The target is the ribonuclease VapC from an Actinomycetes bacterium.

Target sequence: MLVLDTSVLVYASGADHPLREPAVRLLHDVVAARISATTTPEVLQEYAHVRARRRDRAGAFAQAERFAELLGPLTIVNTRDVLEGLRIWSQTSSLGAFDSVVAAVAISHGWEAVSSDRGFGSVAGLKWIDLAGY

Starting nanobody, numbered sequentially along the chain: QVQLVESGGGLVQAGGSLRLSCAASGFTLSNYLIYWYRQAPGKEREWVAAIWTLVGYIEYADSVKGRFTISRDNAKNTVYLQMNSLKPEDTAVYYCYVKRRREYWGQGTQVTVSA

Predicted complex (target, then binder):
């Protein structure tokens, strides 16, 4: 099972960028059932925020709804996940607090995290897939 | 209940045009990757075009690039295939296809291109 961070959703649905093609290819593999992927409600919340700043709130909601359907059921983030993510964050300078919680979710389920942020590669015990190499 | 219905097929002379429609019921087309496929007599079903609003994706098979255009009308929950500069080798039954939890195919519409 893959857990996707916000960067995957942003690049797949955004303007032309070198990471768009691997992001679209990954989502196509999900549609084709060649791989299984999920995300967290908080990733969708962040995605909607980013999208609304670039477009509008109605369009951001429509896109977030599409991703929720594609990637559902979403993985619920509990208190233990948040605290483990913050512990990871406190021990690394290369990954933000939000992404550290995504990393904690991946570790706790034995899943792989997909992200373009190289900081994921510094997290002990995390199986990270660099979006650029997808 | 999910249903896909193709229409707009017919007989046309080489060089002519047709517009195929795929109307969906039971789900919203713009949320999904939608394909057009075709199957000529005695041949395997082949991919023609795809549209995916989620990622702003449109792609065509090499054999139809520049001649066929895929589009959609969200208000009518319909995907279109505009086929221009038709050739006899475009003769086939044309199907629309979507995968959600499972695969859904339309029943197809016949396109016949006479020399």
């Amino acid at each position: 099972m893959l857990v996707l961070d916000t960067s995957v959703l942003v690049y797949a649905s955004g303007a032309d960028h070198p990471l768009r093609e691997p992001a679209v290819r990954l989502l196509h593999d999900v549609v084709a059932a060649r791989i299984s992927a999920t995300t967290t409600p908080e990733v969708l919340q962040e995605y909607a925020h980013v999208r609304a700043r670039r477009r509008d709130r109605a369009g951001a909601f429509a896109q977030a709804e599409r991703f929720a359907e594609l990637l559902g059921p979403l993985t619920i983030v509990n208190t233990r996940d948040v605290l483990e993510g913050l512990r990871i964050w406190s021990q690394t300078s290369s990954l933000g607090a939000f992404d550290s919680v995504v990393a904690a979710v991946a570790i706790s389920h034995g899943w792989e995290a997909v992200s373009s942020d190289r900081g994921f590669g510094s997290v002990a015990g995390l199986k990270w897939i660099d979006l650029a190499g997808y | 209940q999910v249903q896909l219905v193709e229409s707009g097929g017919g007989l046309v002379q080489a060089g002519g045009s047709l517009r195929l429609s795929c109307a969906a019921s039971g789900f919203t087309l713009s949320n999904y990757l939608i394909y057009w496929y075709r199957q000529a007599p005695g041949k395997e079903r082949e991919w023609v075009a795809a549209i995916w609003t989620l990622v702003g994706y449109i792609e065509y098979a090499d054999s139809v690039k520049g001649r066929f255009t895929i589009s959609r009308d969200n208000a009518k929950n319909t995907v279109y295939l505009q086929m221009n500069s038709l050739k006899p080798e475009d003769t086939a039954v044309y199907y629309c296809y979507v995968k959600r939890r499972r695969e859904y195919w339309g029943q197809g519409t016949q396109v016949t291109v006479s020399a």

All structures and outcomes here come from computational predictions of the binding interface, not from measurements.

Problem: Would dropping Leu54→Phe/Val55→Leu from the panel mean missing a better binder?

Solution: No, predicted binding declines. In the starting binder's CDR2, Leu54 rests against the target's Arg66 and Phe67, and Val55 against its Ala12 and Val24. They also make backbone hydrogen bonds with the target's Gln63 and Arg20, respectively. With both enlarged, the model cannot place the binder reliably.

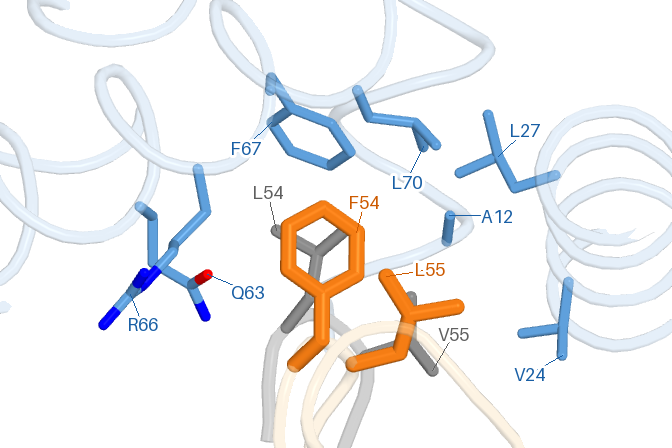
Leu54→Phe/Val55→Leu near the target's Ala12, Val24, Arg66 and Phe67, with old side chains gray, new ones orange and target residues blue. Each close-up shows one of several predicted models, with close polar atoms joined by dashes; the text goes by what most predictions agree on, which may be fewer bonds.

Problem: Suppose only Leu54→Phe were present. Would this be a poorer binder?

Solution: Yes, it is predicted to be poorer. No dependable pose emerges. Perhaps the rigid ring cannot fit where leucine meets the target's Arg66 and Phe67 in this arrangement.

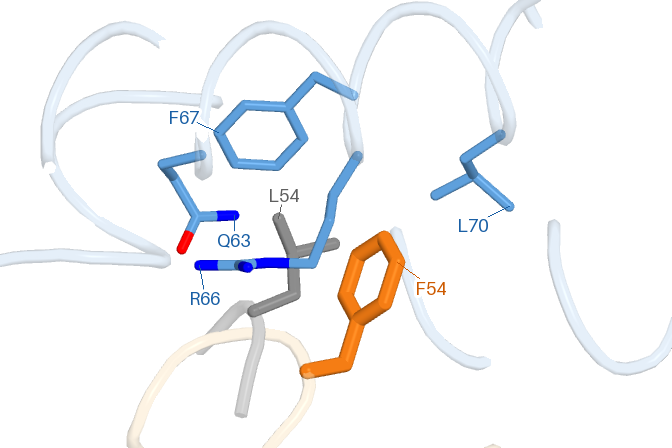
Leu54→Phe beside the target's Gln63, Arg66 and Phe67.

Problem: Does Val55→Leu alone reduce affinity?

Solution: Yes, it reduces predicted affinity. The pose is again uncertain. Compact valine may suit the space by the target's Ala12 and Val24 better than the longer leucine. The starting nanobody remains the working design.

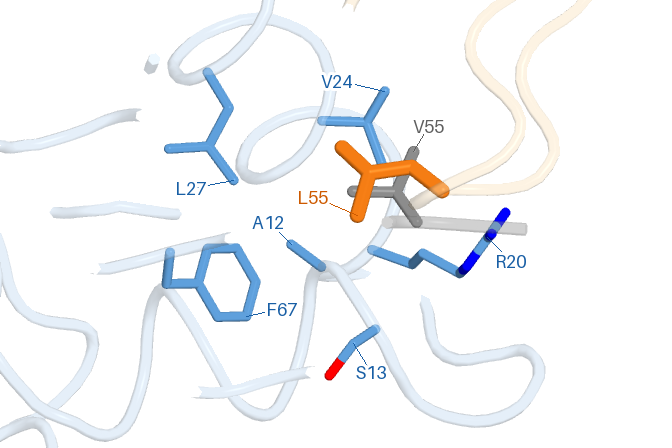
Val55→Leu near the target's Ala12, Arg20 and Val24.

Problem: Is binding preserved in the Tyr35→Leu variant?

Solution: Preserved and improved, the model predicts. The CDR1 tyrosine only grazes the target's His28, whereas leucine nestles against His28, Val31 and Ala32. A smaller, nonpolar side chain plausibly fits this helical surface more closely.

The pose shifts too. The binder's Tyr32, Trp47 and Tyr57 gain packing against the target's Arg66, His28 and Val24, respectively. Its Trp52 leaves the target's His28 and Val31, and its Leu54 loses the backbone hydrogen bond. Leu35 joins the working design.

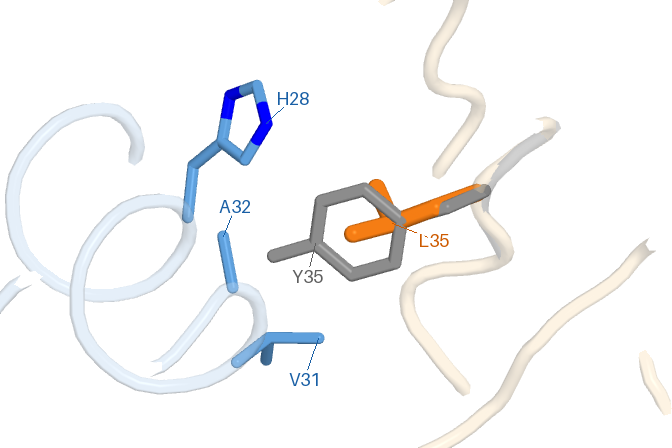
Tyr35→Leu by the target's His28, Val31 and Ala32, with the old binder superimposed on the new pose.

Problem: Up, down or flat: how does Leu54→Phe affect binding now that Leu35 is present?

Solution: Flat, by prediction. In the shifted pose, the binder's Leu54 only brushes the target's Gln63 and Arg66, and phenylalanine settles against Ser13 and Gln63. The ring apparently has room now, but brings no clear benefit, so leucine stays.

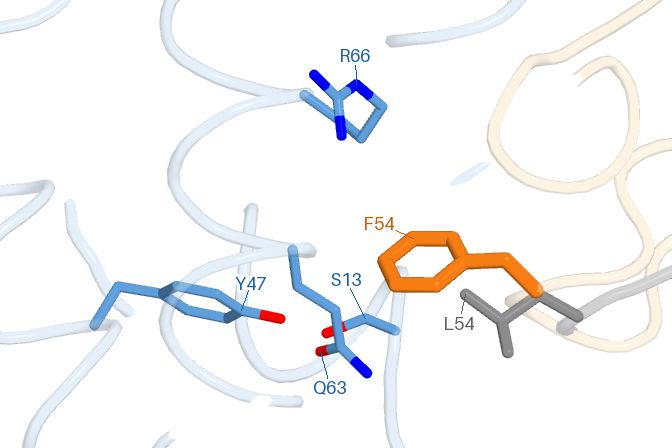
Leu54→Phe near the target's Ser13, Gln63 and Arg66.

Problem: True or false: Arg101→Lys would boost affinity.

Solution: False; predicted affinity falls sharply. This CDR3 arginine lies against the target's Glu69, which lysine hardly reaches. A new hydrogen bond from the binder's Trp47 to the target's His28 does not compensate. Both side chains are positive, so arginine's length and broad, flat tip probably matter.

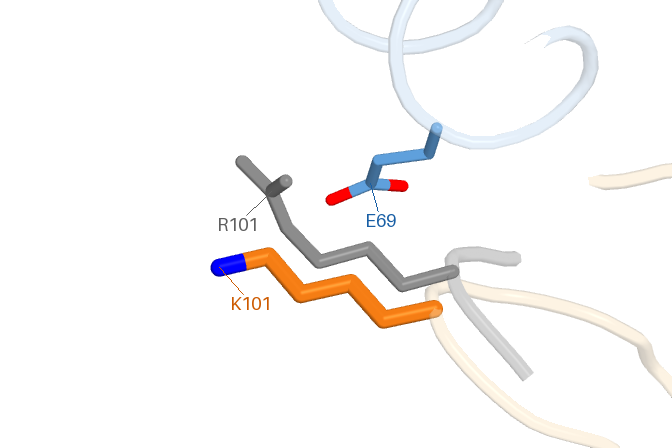
Arg101→Lys beside the target's Glu69.

Problem: Would leaving Tyr57→Phe off the panel mean missing a better binder?

Solution: No, computed binding is far worse. This CDR2 tyrosine presses against the target's Val24 and His28 and hydrogen-bonds to the histidine. Phenylalanine lacks only the hydroxyl, yet yields no reliable pose, suggesting that the bond helps anchor the binder.

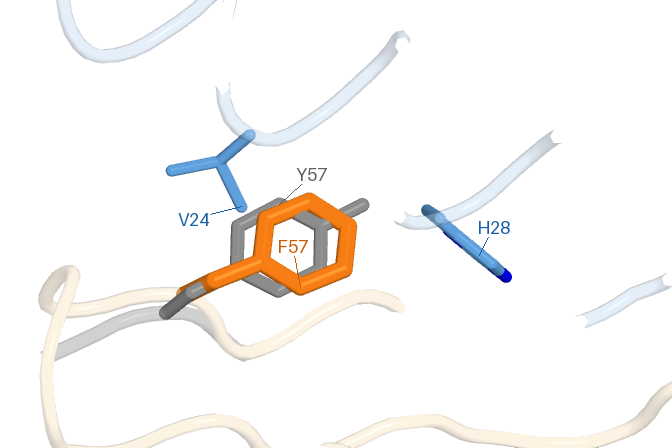
Tyr57→Phe by the target's Val24 and His28, with the variant superimposed on the working design's pose.

Problem: Suppose Tyr57→His were present. Would this be a poorer binder?

Solution: Yes, a much poorer one in the model. The new histidine keeps the target's Val24 but loses both packing and hydrogen bonding with its His28, probably because it is too short. The binder's Trp47 bonds to that His28 and its Leu54 meets the target's Gln63, without making up the loss.

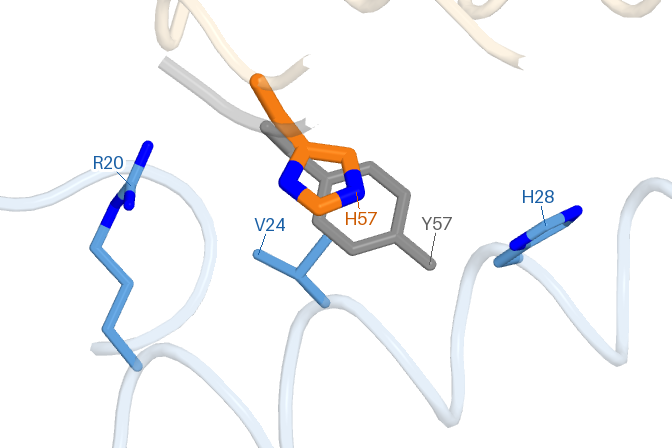
Tyr57→His near the target's Arg20, Val24 and His28.

Problem: Does Tyr32→Ser reduce affinity?

Solution: Yes, expected affinity drops. The CDR1 tyrosine leans on the target's Arg66 and hydrogen-bonds to its Glu69. Serine also has a hydroxyl, but is short enough to miss Glu69 and scarcely touch Arg66. The binder's Leu54 gains contact with the target's Gln63, while its Arg100 comes near the target's Arg66, where like charges may repel.

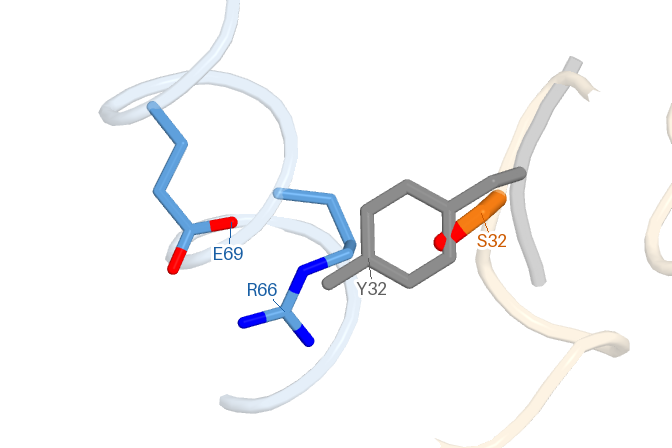
Tyr32→Ser beside the target's Arg66 and Glu69.

Problem: Is binding preserved in the Leu35→Gln variant?

Solution: No, it is predicted to be greatly reduced, and no trustworthy pose forms. Glutamine is near leucine in size, but its polar amide would likely be costly to bury against the target's His28, Val31 and Ala32.

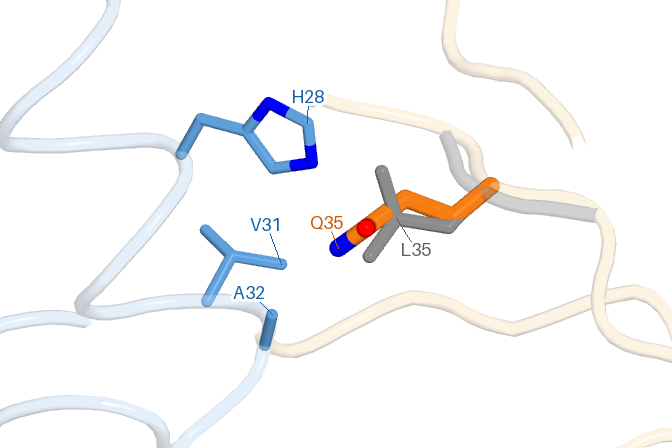
Leu35→Gln by the target's His28, Val31 and Ala32, with the variant superimposed on the working design's pose.

Problem: Up, down or flat: how does Tyr32→Leu/Leu54→Phe affect binding?

Solution: Down, in the prediction. The binder's Leu32 keeps contact with the target's Arg66 but cannot hydrogen-bond to Glu69, while its Phe54 again meets the target's Ser13 and Gln63. The binder's Tyr57 loses its bond to the target's His28, and its Arg100 approaches the target's Arg66. Since Leu54→Phe alone is neutral in this working design, losing Tyr32 is the likelier cause.

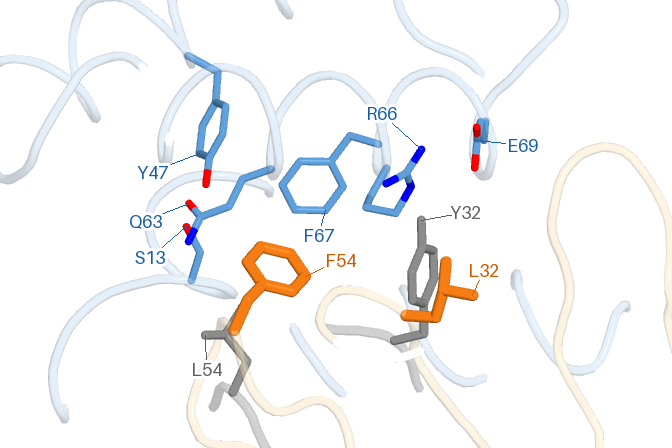
Tyr32→Leu/Leu54→Phe near the target's Ser13, Gln63, Arg66 and Glu69.

Problem: True or false: Leu33→Pro/Trp52→Tyr would boost affinity.

Solution: False; modelled affinity plunges. The binder's Leu33, in CDR1, covers the target's His28 and Val31, and its Trp52, in CDR2, covers Val24 and Leu27. The variant has no convincing pose. Proline may distort the backbone and tyrosine offers less nonpolar surface, but this trial cannot separate the two.

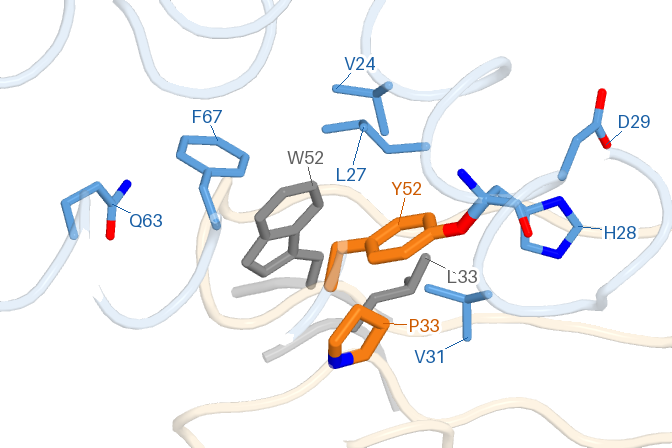
Leu33→Pro/Trp52→Tyr near the target's Val24, Leu27, His28 and Val31.

Problem: Would dropping Tyr57→Trp mean missing a better binder?

Solution: No, predicted binding declines steeply, and the binder's placement becomes uncertain. Tryptophan can donate a hydrogen bond, but its wider ring and differently placed donor probably cannot reproduce tyrosine's fit against the target's Val24 and His28.

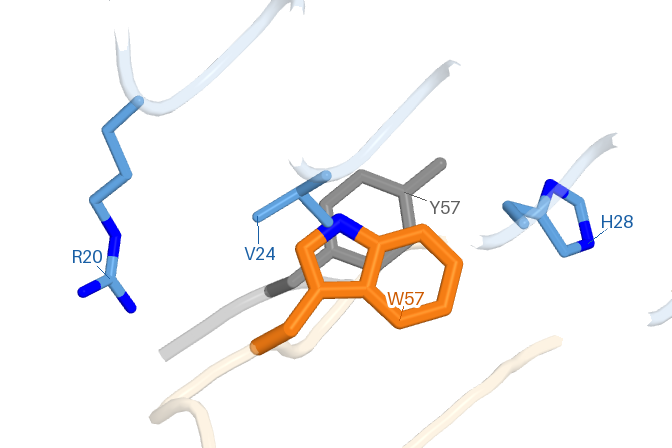
Tyr57→Trp near the target's Arg20, Val24 and His28.

Problem: Suppose Asn31→Asp were present. Would this be a poorer binder?

Solution: No, it is predicted to be better. This CDR1 asparagine touches the target's Arg66 and makes a backbone hydrogen bond with it. Aspartate keeps the packing and forms a salt bridge in place of that bond. The shape hardly changes, so the complementary charge is the likely benefit. Asp31 enters the working design.

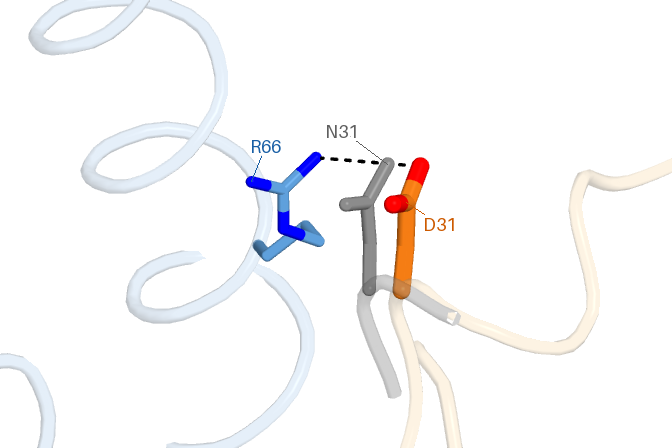
Asn31→Asp beside the target's Arg66.

Problem: Does Tyr57→Ile/Arg102→Gly reduce affinity?

Solution: Yes, it greatly reduces computed affinity, leaving no credible pose. Isoleucine cannot supply tyrosine's hydrogen bond to the target's His28, while the binder's Arg102, in CDR3, has no stable target contact to lose. This pairing alone cannot show which substitution matters.

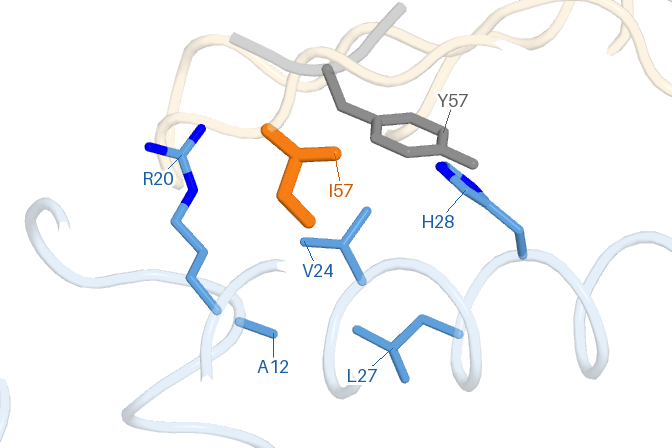
Tyr57→Ile near the target's Val24, Leu27 and His28.

Problem: Is binding preserved with Arg102→Gly alone?

Solution: No, predicted binding is far weaker. Neither residue holds a lasting contact with the target, so direct contacts don't explain it. Elsewhere, the binder's Arg100 loses a salt bridge to the target's Glu69, and its Leu35 leaves the target's His28, although its Tyr32, Trp52 and Leu54 gain packing. Glycine may loosen CDR3 and disturb the fit.

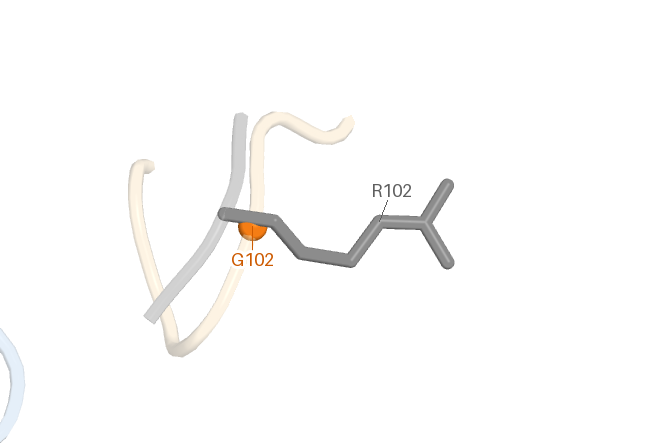
Arg102→Gly, with no target residue close enough to draw.

Problem: Up, down or flat: how does Tyr57→Ile alone affect binding?

Solution: Far down, according to the model, which finds no reliable pose. Isoleucine might suit the target's nonpolar Val24, but offers neither ring nor hydroxyl to its His28. Each half of the earlier pair is therefore damaging by itself.

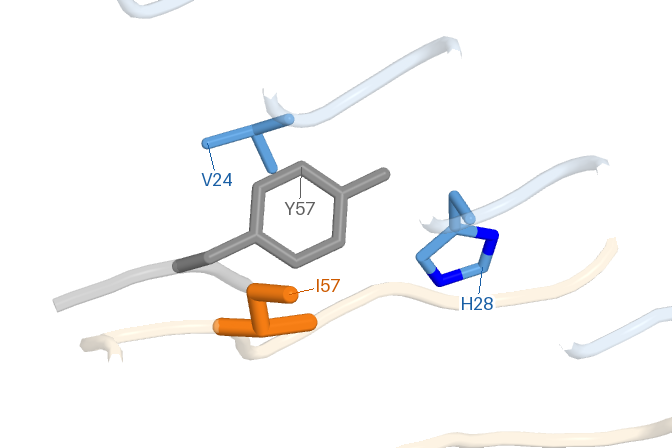
Tyr57→Ile beside the target's Val24 and His28.

Problem: True or false: Leu33→Phe/Leu54→Ile would boost affinity.

Solution: True, predicted affinity rises greatly. The binder's Phe33 keeps leucine's contacts with the target's His28 and Val31 and extends to Val24 and Leu27. Its Ile54 only skims the target's Gln63, where leucine skimmed both Gln63 and Arg66.

The binder's Tyr32 adds a hydrogen bond to the target's Arg66 and packing on Glu69, and its Ala50 meets the target's His28, though its Asp31 loses the salt bridge. Fuller coverage of the nonpolar patch by Phe33 is a plausible explanation, but neither substitution is tested alone. Both are kept.

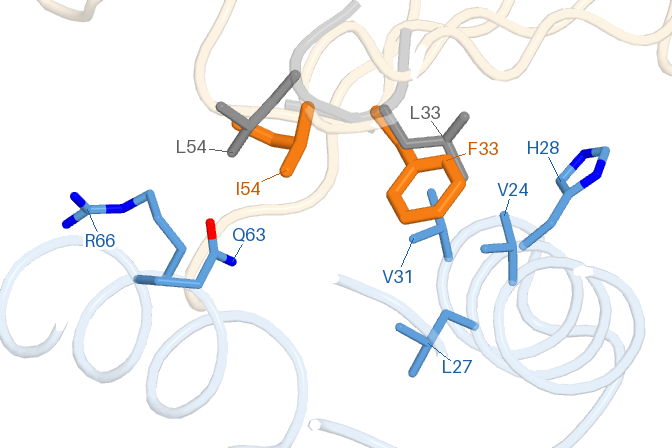
Leu33→Phe/Leu54→Ile near the target's Val24, Leu27, His28, Val31 and Gln63.

The best design overall carries Asn31→Asp/Leu33→Phe/Tyr35→Leu/Leu54→Ile. It has a confidently modelled interface and is predicted to bind far better than the starting nanobody.

Final sequence: QVQLVESGGGLVQAGGSLRLSCAASGFTLSDYFILWYRQAPGKEREWVAAIWTIVGYIEYADSVKGRFTISRDNAKNTVYLQMNSLKPEDTAVYYCYVKRRREYWGQGTQVTVSA

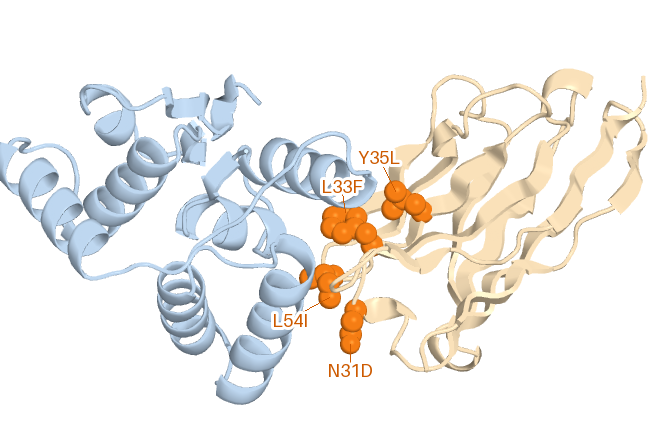
The final complex, with the target pale blue, the binder pale orange and side chains that differ from the start as orange spheres.

For this target, the predictions favor close-fitting nonpolar side chains over the helix bearing Val24, Leu27, His28, Val31 and Ala32. The binder supplies these with Phe33, Leu35 and Trp52, while its Tyr57 offers the ring and hydroxyl that suit the target's His28. Around the target's Arg66 and Glu69, they favor polar and charged partners: the binder's Tyr32 to hydrogen-bond with both, Arg100 and Arg101 by the glutamate, and Asp31 by the arginine, although that salt bridge does not persist.

On the binder, the predictions argue against replacing Tyr57, shrinking Tyr32, putting a bulky or polar residue at 35, or using lysine at 101. Enlarging Val55 is unfavorable in the starting pose, and tolerance for a ring at 54 appears to depend on the pose. They also favor keeping Arg102 over glycine, even though it makes no steady contact with the target.